The target is a type II toxin-antitoxin system toxin of the death-on-curing family, from Atopobiaceae; the sequence may cover only one domain. The binding site is a mostly helical surface, together with a loop near the N-terminus, and the binder is a nanobody.

Target sequence: MGINQKAIELRQEELEAFLIEQAAALTVFIAKDHAFSDGNKRTAQQIPSTMFSRWLKGFDDIKCSDNEMYDEIQGIAKGEVSQVEFATWLKQKIVFK

Starting nanobody: QVQLVETGGGLVQPGGSLRLSCAASGFTFSIYLMGWARQVPGKGLEWVSYIGVEGSAQYQDSVKGRFTISRDNAKSTVYLQMNSLKPEDTAVYYCATLYFDPVLGDFEFSWGQGTQVTVSS

Co-folded model of the target and the binder:
Amino acid sequence: MGINQKAIELRQEELEAFLIEQAAALTVFIAKDHAFSDGNKRTAQQIPSTMFSRWLKGFDDIKCSDNEMYDEIQGIAKGEVSQVEFATWLKQKIVFK
Amino acid sequence: QVQLVETGGGLVQPGGSLRLSCAASGFTFSIYLMGWARQVPGKGLEWVSYIGVEGSAQYQDSVKGRFTISRDNAKSTVYLQMNSLKPEDTAVYYCATLYFDPVLGDFEFSWGQGTQVTVSS
Repeated sequence: MGINQKAIELRQEELEAFLIEQAAALTVFIAKDHAFSDGNKRTAQQIPSTMFSRWLKGFDDIKCSDNEMYDEIQGIAKGEVSQVEFATWLKQKIVFK
Repeated sequence: QVQLVETGGGLVQPGGSLRLSCAASGFTFSIYLMGWARQVPGKGLEWVSYIGVEGSAQYQDSVKGRFTISRDNAKSTVYLQMNSLKPEDTAVYYCATLYFDPVLGDFEFSWGQGTQVTVSS
């Protein structure tokens, strides 16, 4: 990666919104894959924290247990949780340092 | 293999217009946010505009009202319409995305080769 990330200037609010949107879209896509397996479920569970820990300034944690995240992913796979609902849930669970 | 290919750059007079295109391949375009960044020779890279998965757009202050980002998911293409161009808009323009690489298990920015925009009398 030869691009200087310091040149990228978004307001914190805009950056948060875009990263949550990207995390939710990808998590939903993986969770609904017809070939979805336990490996795919585990990958889907890690997408938000993987993205936020590297790219969201001041990110500390997603305040939920592994069981809570698993239940949300299962809800997505069953069609019970929409992408918008999952994005809203993620936003409520993010903790900043 | 992720590929981003920018086209549409060129030489234009101040006050003119250009439309940049970025053709994307090798990934599921519709689930990724897309952006444009630019690099002035001898200076760092700055973001110009971003467009979300649902189509909401953001712009740096210096281009608001002059530039419009859009996307066509059926064509896997993102656009930047640039109006009222100024000499300070002269740069190499790159399109970009924050791509999840399943081999690495992590997110990486992917960038195209860039297209030159020159605004000069």

Residues are numbered sequentially along each chain, without an antibody numbering scheme. All structures and binding effects come from computational prediction, and none is measured.

In the starting model, the nanobody's CDR1 and CDR2 lie along the target helix bearing F18, E21, Q22, A25 and F29. CDR3 covers target L26, I47, T50, M51, R54 and W55, while the framework meets the target's N-terminal stretch. Each variant is made from the current lead and compared with it, beginning with the starting nanobody.

Y50M+V53Y changes two CDR2 residues. Y50 packs against target F18, and V53 rests on target A25 while making a backbone hydrogen bond to E21. Predicted affinity falls sharply, and the variant is dropped. The model cannot place it reliably, so its contacts are unknown. Losing an aromatic partner for F18 or crowding the helix with tyrosine could each be responsible.

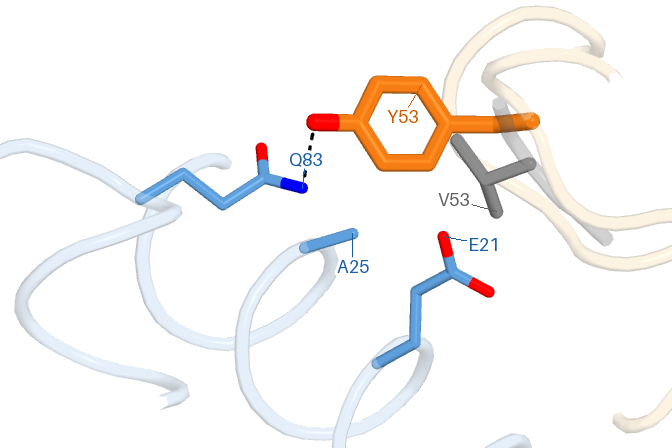
V53Y near target E21, A25 and Q83, with the old side chain in gray, the new one in orange and target residues in blue. Only one of the repeated predictions is pictured each time, with dashes for its possible hydrogen bonds; the description keeps to bonds found in a majority of the models.

I31W enlarges a CDR1 residue that touches target F29 and forms a backbone hydrogen bond to Q22. Predicted binding is stronger, and this variant becomes the current lead. W31 keeps both interactions and also reaches target L26 and D33, while binder V53 picks up F29. The broad indole ring probably covers more of this hydrophobic patch than isoleucine can.

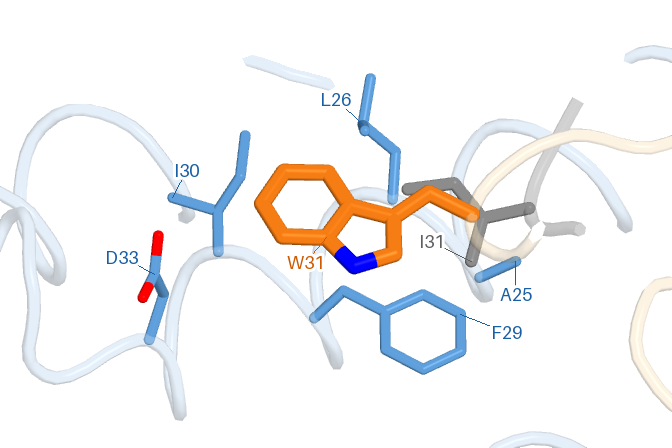
I31W with target A25, L26, F29, I30 and D33.

Next door in CDR1, Y32L replaces a tyrosine that lies against target Q22 and L26. The mutation is predicted to destabilize the complex substantially and is not kept. L32 touches only L26, and binder F100 loses target I47, although the framework gains some contacts. Leucine may be too short to fill the space that the ring occupies between CDR1 and the target helix.

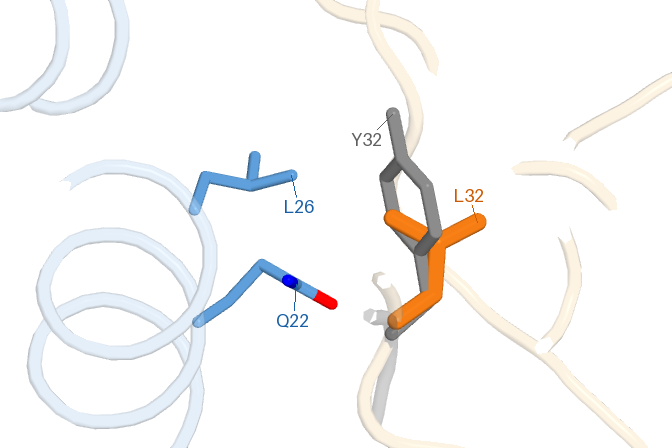
Y32L beside target Q22 and L26.

Q58Y+D106S combines a CDR2 position that has no persistent target contact with a CDR3 aspartate salt-bridged to target R54. Predicted affinity increases, and the current lead now carries I31W+Q58Y+D106S. Y58 hydrogen-bonds to target E21, S106 sits against R54, and binder L98 gains target F18; binder Y32 and F100 lose Q22 and I47, respectively. Binder E108 still pairs with R54, which may make the aspartate dispensable. Neither mutation is tested alone, so the gain belongs to the pair.

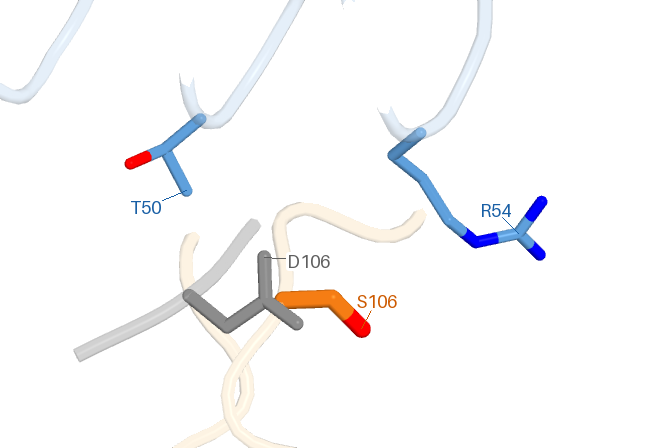
D106S with target T50 and R54.

L33A+E54G trims two side chains. L33 in CDR1 packs against target F18, E21 and Q22 and has a backbone hydrogen bond to Q22, whereas E54 in CDR2 only grazes target Q83. Predicted binding is much weaker, so the current lead stands. A33 retains F18 and the hydrogen bond but no longer packs against E21 or Q22, and G54 has no lasting contact. Lost leucine packing is a plausible cause, though this variant cannot separate the two mutations.

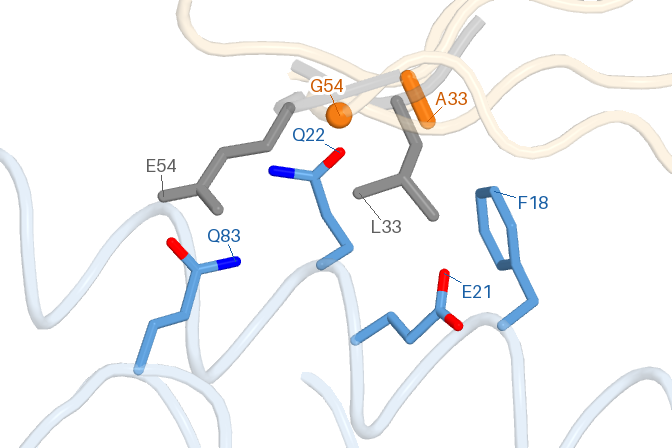
L33A+E54G with target F18, E21, Q22 and Q83.

L33A alone shortens the same leucine over target F18, E21 and Q22 while leaving binder E54 in place. Predicted affinity again falls steeply, and the mutation is discarded. Alanine keeps only F18 and the backbone hydrogen bond to Q22, and binder L45 and W111 lose target I8. Since the hydrogen bond survives, the cost most likely comes from removing the bulk that fits against the helix.

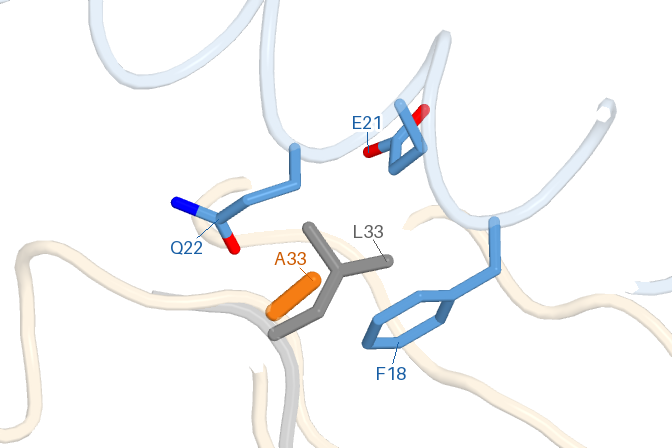
L33A facing target F18, E21 and Q22.

L33A+Y99F pairs that truncation with removal of a hydroxyl from CDR3 residue Y99, which has no regular target contact. Predicted affinity decreases, and the variant is set aside. A33 shows the same reduced packing, F99 stays off the target, and binder Y58 gains a hydrogen bond to target E14. The loss is smaller than with L33A alone, so Y99F may compensate in part, but any such effect appears indirect.

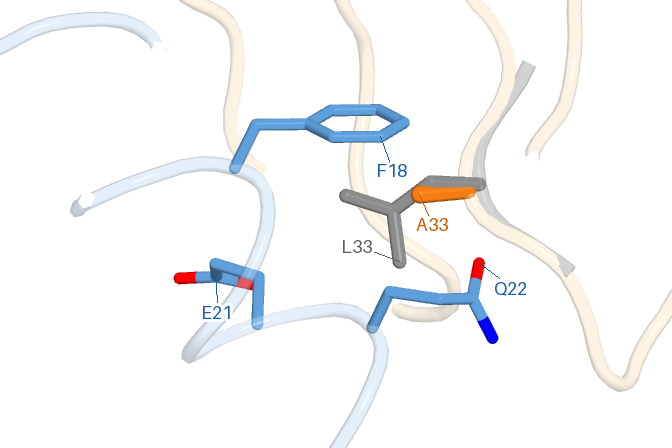
L33A and the nearby target residues F18, E21 and Q22.

L33A+M34H again shortens the leucine on the target helix and also changes its CDR1 neighbor M34, which does not engage the target. The pair is predicted to destabilize the complex strongly and is not carried forward. The nanobody shifts, leaving A33 in contact with target Q22 alone, and binder W31 loses its hydrogen bond to that residue. H34 makes no stable contact. The thinner packing at position 33 probably contributes, and histidine may add to it.

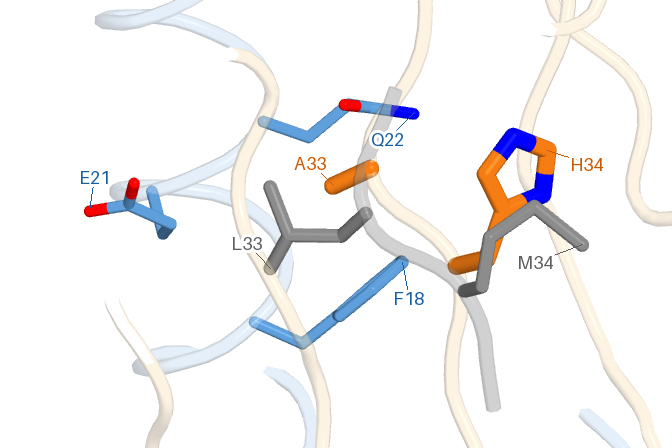
L33A+M34H with target F18, E21 and Q22.

M34H by itself alters only the methionine that lacks target contacts. Predicted binding is far weaker, and M34 stays. Histidine does not reach the target either, yet binder L45 loses target I8 and binder L98 loses F18. This position usually points into the nanobody core, so a rigid, polar ring may disturb the support beneath CDR1.

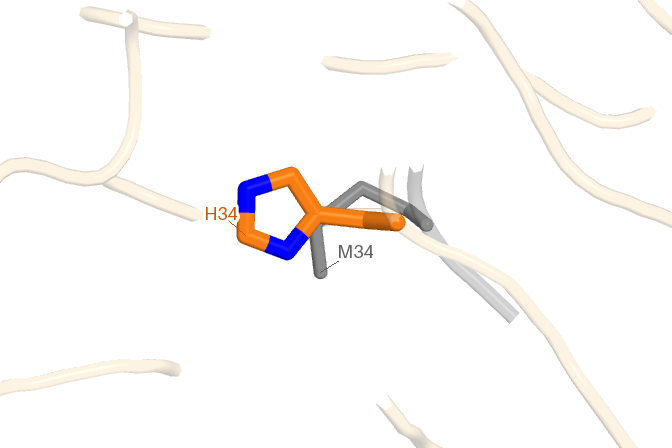
M34H, with no target residue close enough to be drawn.

F109W enlarges a CDR3 phenylalanine set among target I8, F18 and W55. Predicted affinity falls, leaving the current lead unchanged. W109 holds F18 and W55 but loses I8. Binder L45 also loses I8 and L98 loses F18, although F100 gains target L26 and I47. The site seems sized for phenylalanine, with the larger ring displacing neighboring contacts.

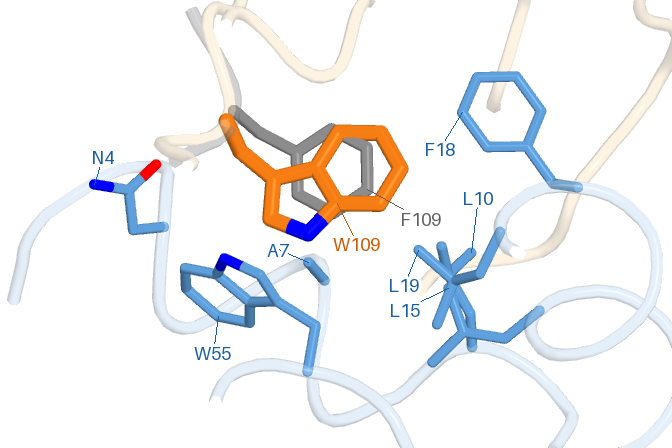
F109W among target N4, A7, L10, L15, F18, L19 and W55.

E54G, now alone, removes the CDR2 side chain that brushes target Q83. Predicted binding is weaker, and the glutamate is retained. G54 has no consistent contact, binder V53 loses target A25, and binder W31 loses its hydrogen bond to Q22. The marginal Q83 contact hardly explains this; glycine may instead make CDR2 too flexible to hold its position.

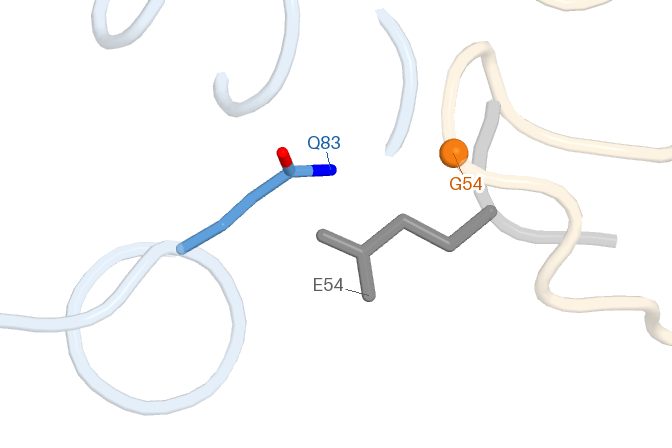
E54G near target Q83.

F107Y+S110R makes two changes in CDR3. F107 packs against target L26, T50 and M51 and has a backbone hydrogen bond to W55, while S110 makes no sustained contact. There is a large decrease in predicted affinity, and neither mutation is kept. Y107 preserves the same interactions and R110 adds none, so the contacts do not explain the result. Burying a hydroxyl in a largely nonpolar site could be costly, but the arginine may share the responsibility.

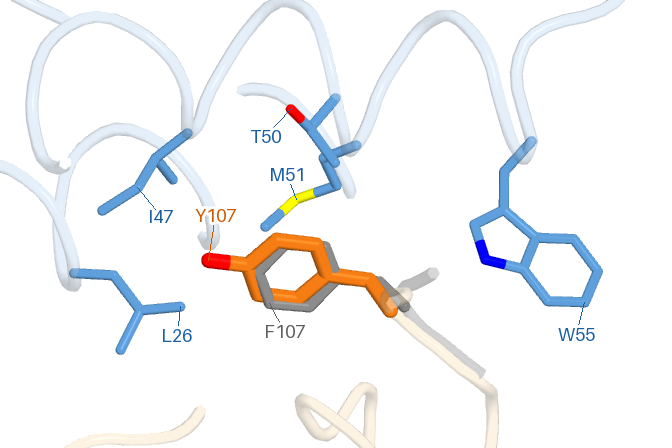
F107Y with target L26, I47, T50, M51 and W55.

T28I+E54G changes a CDR1 threonine, which has no steady contact in the current lead, along with the glutamate at the edge of target Q83. Predicted binding is much weaker, and the variant is dropped. No trustworthy binding geometry emerges. The loss exceeds that of E54G alone, suggesting an added cost from T28I, though its structural basis is unclear.

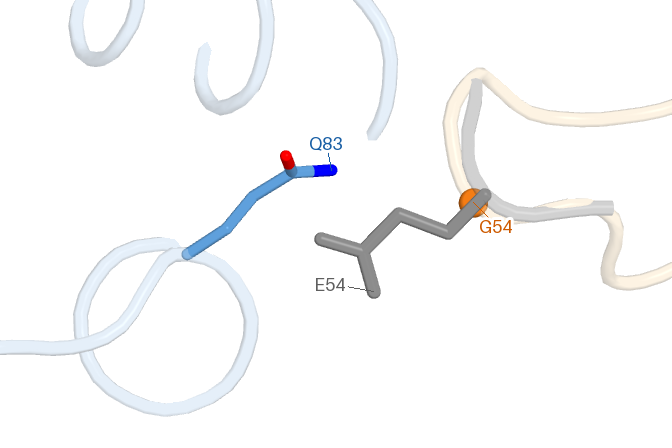
E54G near target Q83, with the variant laid onto the earlier design's pose.

L98V+S110V shortens a CDR3 leucine that touches target F18, M51 and W55, and puts valine in place of the noncontacting S110. Predicted affinity is essentially unchanged, so the current lead is kept. The nanobody settles differently: V98 retains F18 and M51, loses W55 and gains a backbone hydrogen bond to target Q22, while binder W31 loses its own bond to Q22. V110 stays off the target. Gains and losses may roughly cancel.

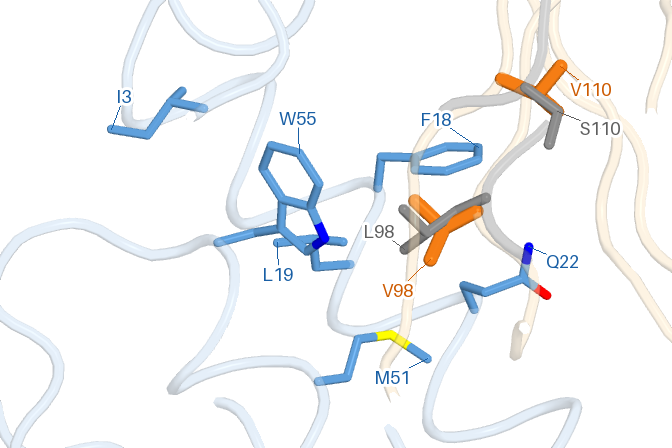
L98V+S110V with target I3, F18, L19, Q22, M51 and W55.

F107W puts a larger ring at the CDR3 position that contacts target L26, T50, M51 and W55. Predicted affinity falls markedly, and the mutation is not adopted. W107 keeps those contacts and adds I47 and a hydrogen bond to T50, but the nanobody moves. Binder W31 loses its hydrogen bond to target Q22, V53 loses A25, and L45 loses I8. The extra bulk probably improves local contact at the expense of the overall fit.

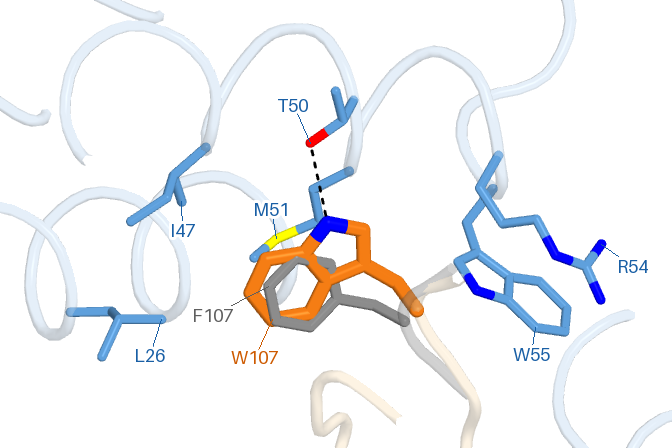
F107W among target L26, I47, T50, M51, R54 and W55.

W31M+F109N replaces two aromatic residues. W31 in CDR1 covers target L26 and F29 and has a backbone hydrogen bond to Q22; F109 in CDR3 lies against I8, F18 and W55. The pair is predicted to destabilize the complex severely and is discarded. The model finds no dependable placement. Removing rings from two hydrophobic patches is a likely cause, but their separate contributions are unknown.

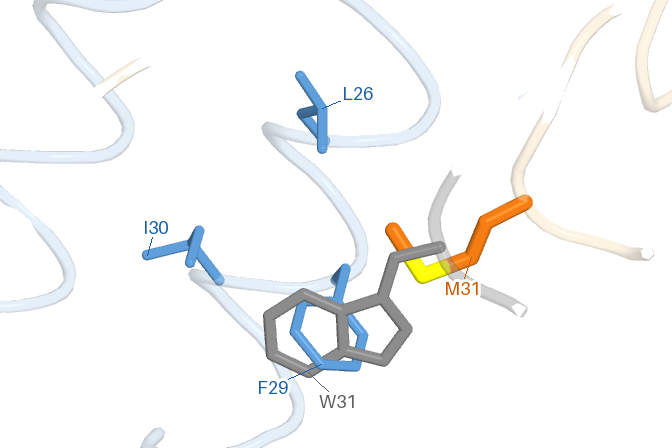
W31M beside target L26, F29 and I30.

S110R alone introduces a long, charged side chain at the CDR3 serine that has no persistent target contact. Predicted affinity decreases, and the serine stays. R110 finds no stable partner, so the contacts offer no explanation. The decrease is smaller than for F107Y+S110R, suggesting that both mutations contribute to that variant's loss.

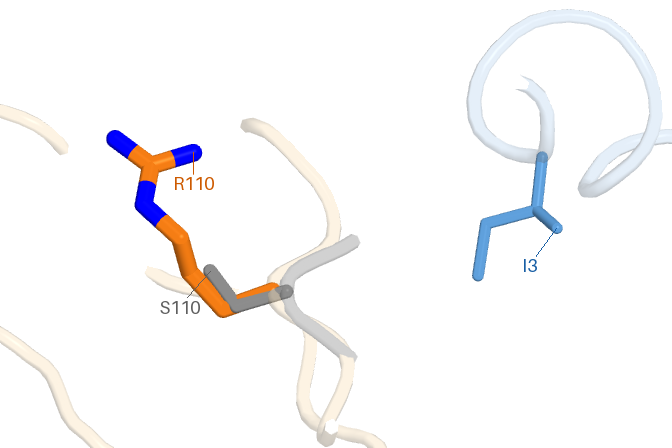
S110R near target I3.

The best design overall is I31W+Q58Y+D106S. Its predicted binding is much stronger than that of the starting nanobody, although the modelled interface is only moderately confident.

Final nanobody: QVQLVETGGGLVQPGGSLRLSCAASGFTFSWYLMGWARQVPGKGLEWVSYIGVEGSAYYQDSVKGRFTISRDNAKSTVYLQMNSLKPEDTAVYYCATLYFDPVLGSFEFSWGQGTQVTVSS

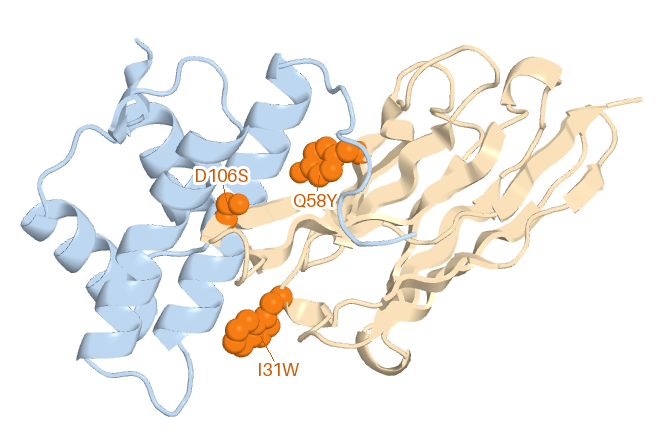
The final complex, with the target in pale blue, the nanobody in pale orange and side chains that differ from the start as orange spheres.

The predictions favor close hydrophobic coverage of this target's helices. On the binder, that means tryptophan at 31 over target L26 and F29, tyrosine at 32 against L26, and leucine at 33 across F18, E21 and Q22. In CDR3, phenylalanine is preferred both at 107, against target L26, T50 and M51, and at 109, among I8, F18 and W55. Position 98 suits an aliphatic residue, with valine tolerated alongside S110V. Binder Y50 and V53 are best left in place, though they are only tested together.

Among the polar contacts, the favored design has a hydrogen bond from binder Y58 to target E21, backbone hydrogen bonds from CDR1 to target Q22, and a salt bridge from binder E108 to target R54. A second acid at 106 appears unnecessary when Y58 is present.

The predictions argue against shrinking binder residues 32 or 33 and against enlarging 107 or 109, even when a larger ring adds local contacts. They also disfavor histidine at 34, glycine at 54 and arginine at 110, all positions that can matter despite little or no direct contact with the target.